Interviewer: The target is Darcynin 1, from Actinomycetes: MINEAAATETRFVVFVHLTALPSWLRLPHERRAAVRADELLTAFAAHPRIHTQWIDVESYSAASSDILIAHVTDLADWNLLFEKLRDTSFFSEPYFRVDQILVGIEDGYRAAETGAGAA

The starting binder is a nanobody: QVQLQESGGGLVQAGGSLRLSCAASGTILSIYYTGWYRQAPGKERELVASILSSGSTNYADSVKGRFTISRDNAKNTVYLQMNSLKPEDTAVYYCAVIDLSRRYFSSDHIYWGQGTQVTVSS

Structure prediction before any mutation:
């Protein structure tokens, strides 16, 4: 196999477990939409290499209301994005509490095999 | 499929004006957030101006009073009128459209245009 950058890059998946706070729940729908649009999107737009999903899990989790999932190839880039997120009203008012952050390596077993002897 | 076509960029002298357009197909802009973003070389992409489905607008501090965002629902087009341009406004300008009616929010569901170059000479 010819070594291609996409095939050899380490891929991280970050899971940020979140709980919506009463301050968020009291906001009118238009205010929630404005905060999402102007603050979250601006932060994400500054980091186009990070793909994110914000998932409502309240119906399926006793511990959290939402999960932010980020697909990351550069953890330093993720750190900058998350610093921006901390400065948004989502975390400074705050509207959400961070319950847990998990970082996984996609195909970490396969990457270890490749480094150990598949080359 | 949502497609965005940006136009109106170019070279202009400082103090001049340009009008950028973002025409959409495959969707109706009046029900979405539309934002103009820009990215100068070596800098991060930043919000310039946005317009909500309600018509409410927001502007970056650096462009307030000089730039105006507007929407023409009949033409399904969002505009950025840029007046009193400065060399520091030089950048590639991007239109972004997001469907905020969705229950979940994903960066994969942000629809970006290809960008249009704006160059402001001193």
């Amino acid at each position: 196999m010819i070594n291609e950058a996409a095939a050899t890059e380490t891929r991280f998946v970050v899971f940020v477990h979140l709980t919506a706070l009463p301050s968020w729940l009291r906001l009118p729908h238009e205010r929630r939409a404005a905060v999402r649009a102007d603050e979250l999107l601006t932060a994400f737009a500054a980091h186009p290499r990070i793909h994110t999903q914000w998932i409502d899990v309240e119906s399926y989790s006793a511990a959290s209301s939402d999960i932010l999932i980020a697909h990351v190839t550069d953890l330093a880039d993720w750190n900058l994005l998350f610093e921006k997120l901390r400065d948004t009203s989502f975390f400074s008012e705050p509207y959400f509490r961070v319950d847990q952050i998990l970082v996984g390596i996609e195909d970490g077993y396969r990457a270890a095999e490749t480094g150990a002897g598949a080359a | 499929q949502v497609q965005l076509q940006e136009s109106g960029g170019g070279l202009v002298q400082a103090g001049g004006s340009l009008r950028l357009s973002c025409a959409a197909s495959g969707t109706i802009l009046s029900i979405y957030y539309t934002g103009w973003y820009r990215q100068a070389p070596g800098k991060e992409r930043e919000l310039v101006a946005s317009i909500l489905s309600s018509g409410s607008t927001n502007y970056a501090d650096s462009v307030k009073g000089r730039f105006t965002i507007s929407r023409d629902n009949a033409k399904n087009t969002v505009y950025l009128q840029m007046n009193s341009l400065k060399p520091e406004d030089t950048a590639v300008y991007y239109c972004a459209v997001i469907d905020l009616s969705r229950r979940y929010f994903s960066s994969d569901h942000i629809y970006w245009g290809q960008g249009t170059q704006v160059t402001v000479s001193s």

Where do they meet?

Designer: Along the target's helical stretch from E30 to A46 and the neighbouring strand, H51 to D56. Binder CDR3 pairs with the strand, while all three CDRs and some framework residues touch the helical face. Numbering runs sequentially along each chain. Every structure and binding effect here is computed, not measured.

Interviewer: Is S50K with I98W predicted to be beneficial?

Designer: No, detrimental. Binder S50 in CDR2 hydrogen-bonds to target D38, and I98 in CDR3 rests against target L41. The mutant has no reliable pose. Both replacements are bulkier, so crowding is plausible, but neither can be singled out.

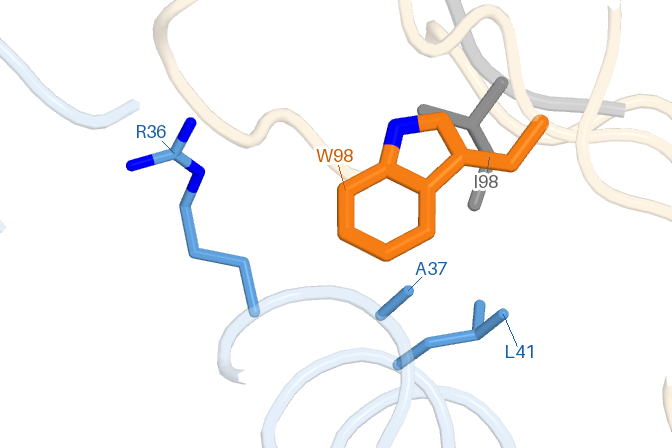
I98W near target R36, A37 and L41, with the old side chain gray, the new one orange and target residues blue. Here and below, any dashes link polar atoms that lie close in one sampled model; the discussion ignores those that don't recur across predictions.

Interviewer: Does Y33L raise predicted affinity?

Designer: No, it reduces it greatly. Binder Y33 in CDR1 lies against target A37 and L41, and with leucine no convincing complex forms. Hydrophobicity alone apparently cannot replace the ring.

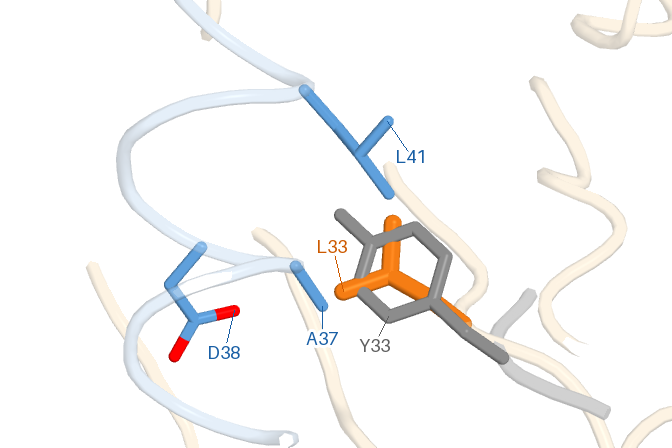
Y33L near target A37, D38 and L41.

Interviewer: Summarise the computed consequence of Y33T.

Designer: Reduced binding, again without a dependable pose. Threonine has a hydroxyl but is much shorter. Both replacements suggest that tyrosine's reach and flat surface matter.

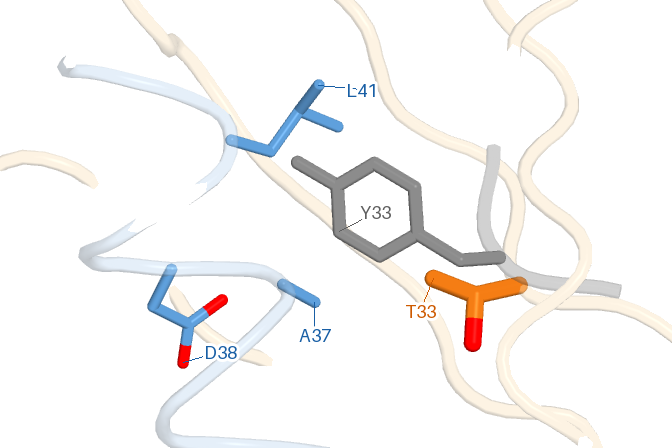
Y33T beside target A37, D38 and L41.

Interviewer: Is F105L with S107N predicted to bind worse than the baseline?

Designer: No, better, so this becomes the baseline. In CDR3, F105 touches target L40, F44 and W54; leucine instead meets target R36, keeping the backbone hydrogen bond to W54. S107 bonds only to target T52, whereas asparagine's longer amide lets the position reach the backbones of both I50 and T52. Binder Y37 also gains a hydrogen bond to target T42, and binder L100 a contact with A37. The credit cannot be divided between the mutations.

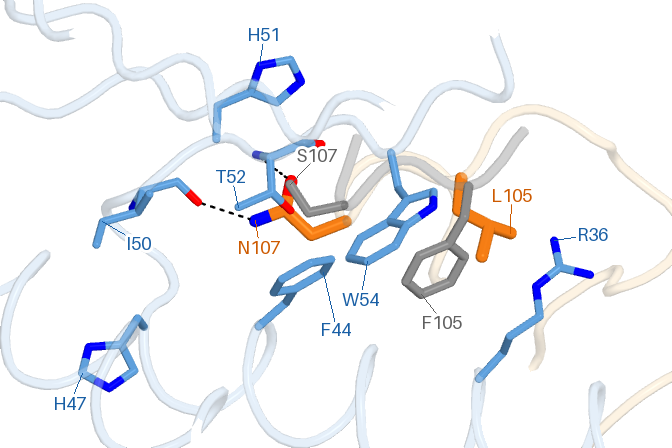
F105L and S107N among target R36, F44, I50, T52 and W54.

Interviewer: Does L105S lose or gain predicted affinity?

Designer: It loses affinity. Serine makes a backbone hydrogen bond with target R36, but gives up the packing there and the pairing with target W54. Binder R103 loses its salt bridge to target D56, and binder Y104 leaves Q53. A larger hydrophobic side chain probably steadies this stretch.

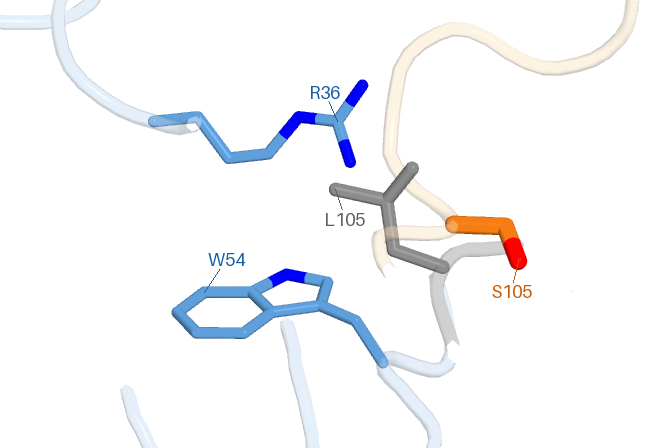
L105S near target R36 and W54.

Interviewer: With Y33S and L52F, would modelled binding suffer?

Designer: Yes, badly. In this baseline, binder Y33 touches target A37 and hydrogen-bonds to D38, while L52 in CDR2 covers target E30 and A34. No trustworthy pose remains. Losing tyrosine fits the earlier pattern, though this pair alone cannot assign blame.

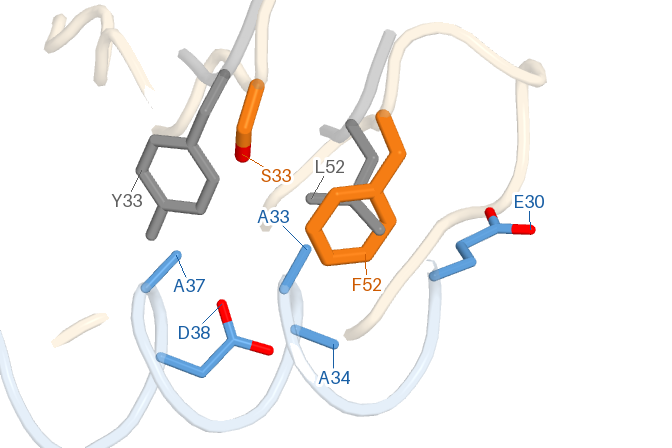
L52F and Y33S beside target E30, A34, A37 and D38.

Interviewer: Is D108G expected to help engage the target?

Designer: No, it is detrimental. Binder D108 in CDR3 lies against target H51 and hydrogen-bonds to it; glycine makes no lasting contact. Binder Y37, S56 and N58 also lose contacts along the helical face, although R45 gains one with target A45. The carboxylate may anchor this end of the loop.

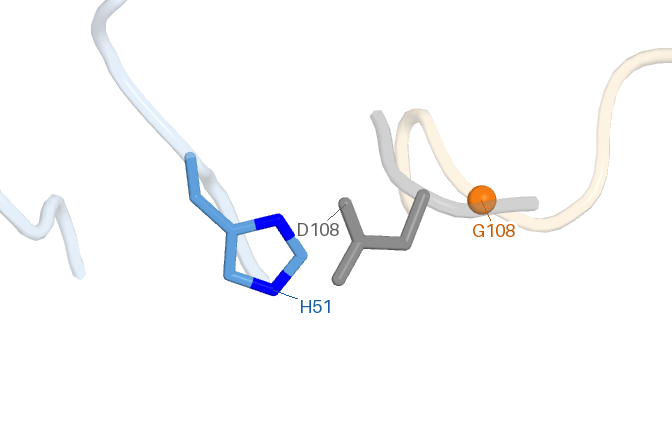
D108G beside target H51.

Interviewer: Do L52V and L100K together improve computed affinity?

Designer: No, they reduce it. The shorter valine keeps target A34 but loses E30. L100 in CDR3 covers target A33 and A37, a nonpolar patch ill suited to a charge, and lysine finds no steady partner. The binder shifts, breaking its links to target T42 and D56. Either mutation could be responsible.

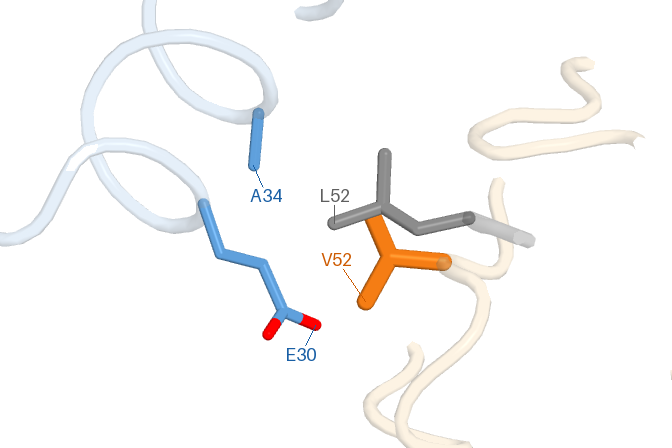
L52V near target E30 and A34.

Interviewer: What is the predicted consequence of L52F alone?

Designer: Reduced binding. The ring keeps target A34 but trades E30 for D38, and binder Y104 loses its hydrogen bond to target Q53. Leucine seems the better fit. The drop is smaller than with Y33S included, suggesting that Y33S adds harm of its own.

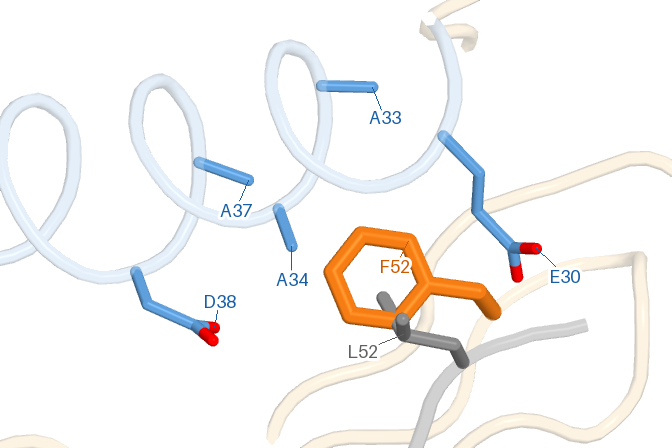
L52F near target E30, A34 and D38.

Interviewer: Is the Y104E mutant modelled as worse than the baseline?

Designer: No, it is better, and it is carried forward. Y104 in CDR3 hydrogen-bonds to target Q53 and leans on Q53 and I55. Glutamate keeps the bond without that packing, and binder L105 gains contact with target L41. The ring appears dispensable, and its removal may let the loop settle.

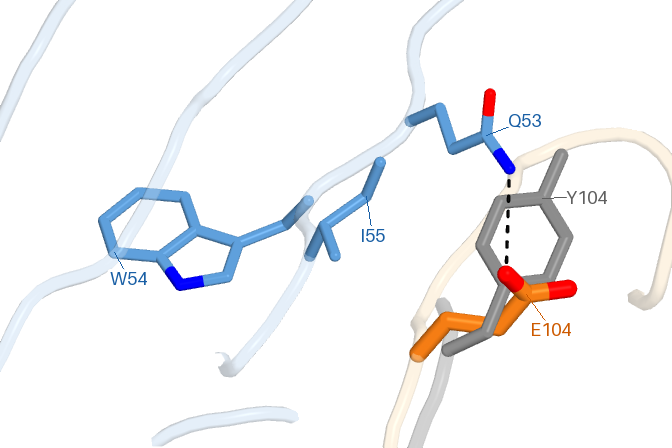
Y104E beside target Q53, W54 and I55.

Interviewer: Is Y32E expected to lose or gain affinity?

Designer: It loses affinity. Neither residue at this CDR1 position holds a steady target contact. Binder L100 loses target A37 and L105 loses L41, while binder Y33, Y37 and I98 gain contacts. The effect looks indirect, and these exchanges do not clearly explain it.

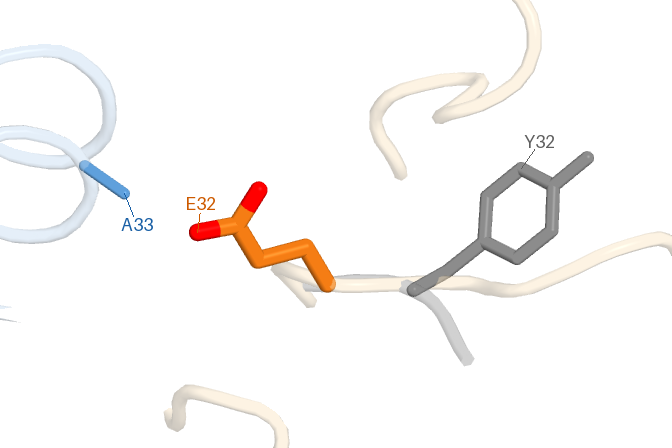
Y32E near target A33.

Interviewer: Would predicted binding suffer with N107M?

Designer: Yes, severely. Binder N107 hydrogen-bonds to the backbone of target I50 and T52 and touches H51. Methionine has no amide for such bonds and lies against target L41 and F44 instead. The binder moves, losing hydrogen bonds to target T42 and E30. Hydrophobic contact evidently makes a poor substitute for holding the strand.

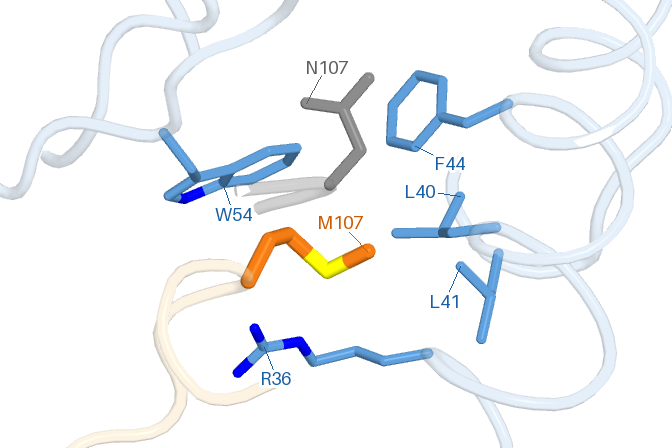
N107M with the old binder laid onto the new pose, near target L40, L41 and F44.

Interviewer: Can N58A with S106L be regarded as beneficial in the predictions?

Designer: No, it is strongly detrimental, leaving no credible pose. N58 in CDR2 hydrogen-bonds to target D38; S106 in CDR3 bonds to the backbone of target T52 and touches Q53. Both mutations remove polar groups, and their effects cannot be separated.

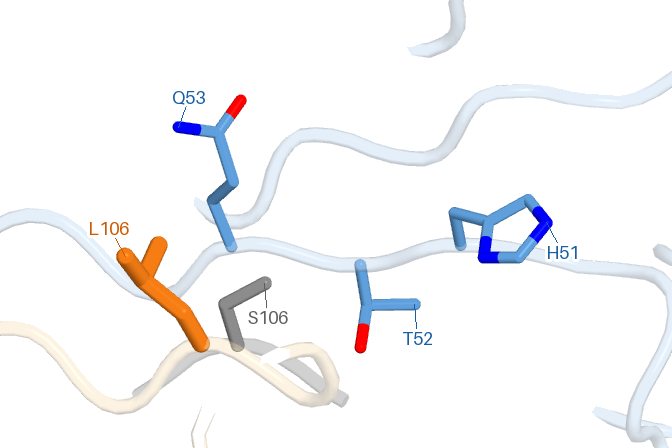
S106L beside target H51, T52 and Q53.

Interviewer: Is R102Q with N107L a predicted gain in affinity?

Designer: No, affinity falls sharply. R102 in CDR3 has a backbone hydrogen bond with target R36, which disappears with glutamine. Leucine abandons the strand for target F44, and the pose shifts. The resemblance to N107M points toward position 107, although R102Q may contribute.

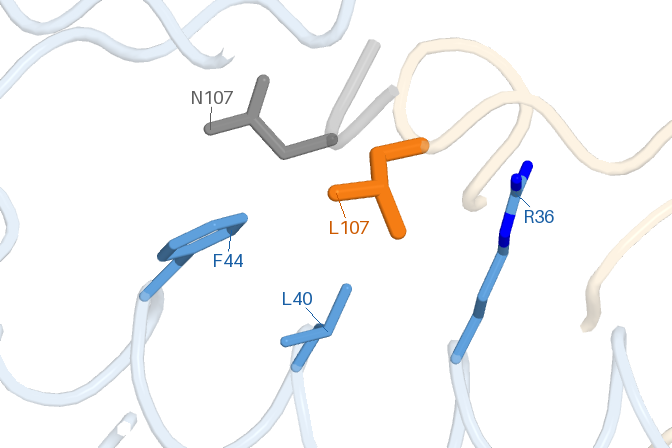
N107L with the old binder laid onto the new pose, near target R36, L40 and F44.

Interviewer: Summarise the modelled effect of L100R with R102Q.

Designer: Reduced binding. Neither new residue keeps a steady contact, so the packing on target A33 and A37 and the bond from position 102 to R36 both go. Binder Y37 also releases target T42. As with lysine, a charge at 100 may suit the alanines poorly, but neither is tested alone.

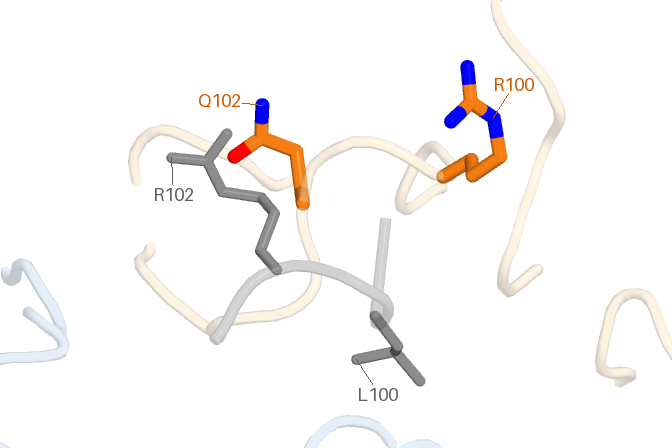
L100R and R102Q with the old binder laid onto the new pose, and no target residue close enough to draw.

Interviewer: Is H109D computed to bind worse than the baseline?

Designer: No, better, and it is kept. Neither histidine nor aspartate at this CDR3 position touches the target steadily, so contacts do not explain the gain. An effect on charge or loop shape is only a guess.

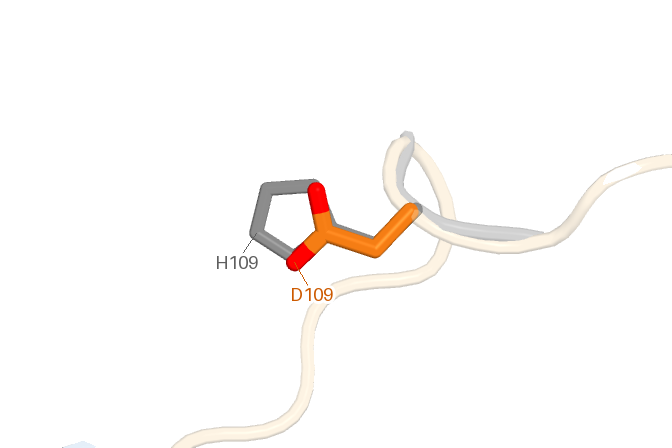
H109D, with no target residue close enough to draw.

Interviewer: Which design comes out best overall?

Designer: The one carrying Y104E, F105L, S107N and H109D: QVQLQESGGGLVQAGGSLRLSCAASGTILSIYYTGWYRQAPGKERELVASILSSGSTNYADSVKGRFTISRDNAKNTVYLQMNSLKPEDTAVYYCAVIDLSRRELSNDDIYWGQGTQVTVSS

It is predicted to bind far better than the start, with moderate confidence in the interface.

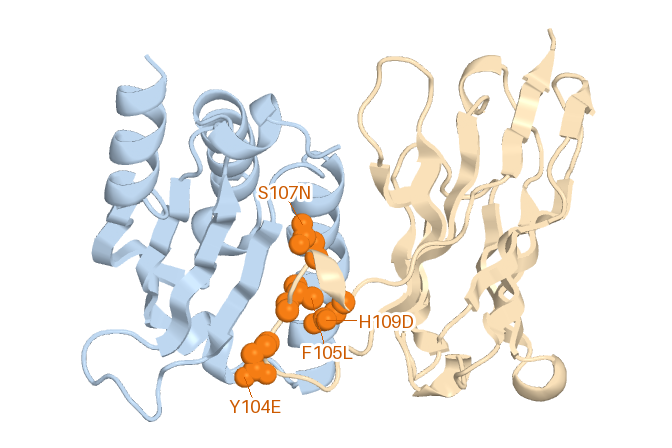
The whole final complex, target pale blue and binder pale orange, with side chains that differ from the start as orange spheres.

Interviewer: What does this target want from a binder?

Designer: Along the strand, the predictions favor polar residues: binder S106 and N107 bonding to the target backbone, and D108 meeting target H51. Beside them, L105 supplies hydrophobic bulk against target R36 and pairs with W54, while R103 bridges to target D56. Acidic residues are favored at binder 104 and 109, for less certain reasons.

On the helical face, they favor tyrosine at binder 33, leucines at 52 and 100 over the target's alanines, and I98 against target L41. Binder Y33, S50 and N58 hydrogen-bond to target D38, and binder Y37 to T42. The support for 50, 58, 98, 100 and 106 comes from contacts and paired mutations only.

They disfavor hydrophobic residues at binder 107, smaller ones at 33, serine at 105, glycine at 108, phenylalanine at 52, glutamate at 32 and, tentatively, positive charge at 100.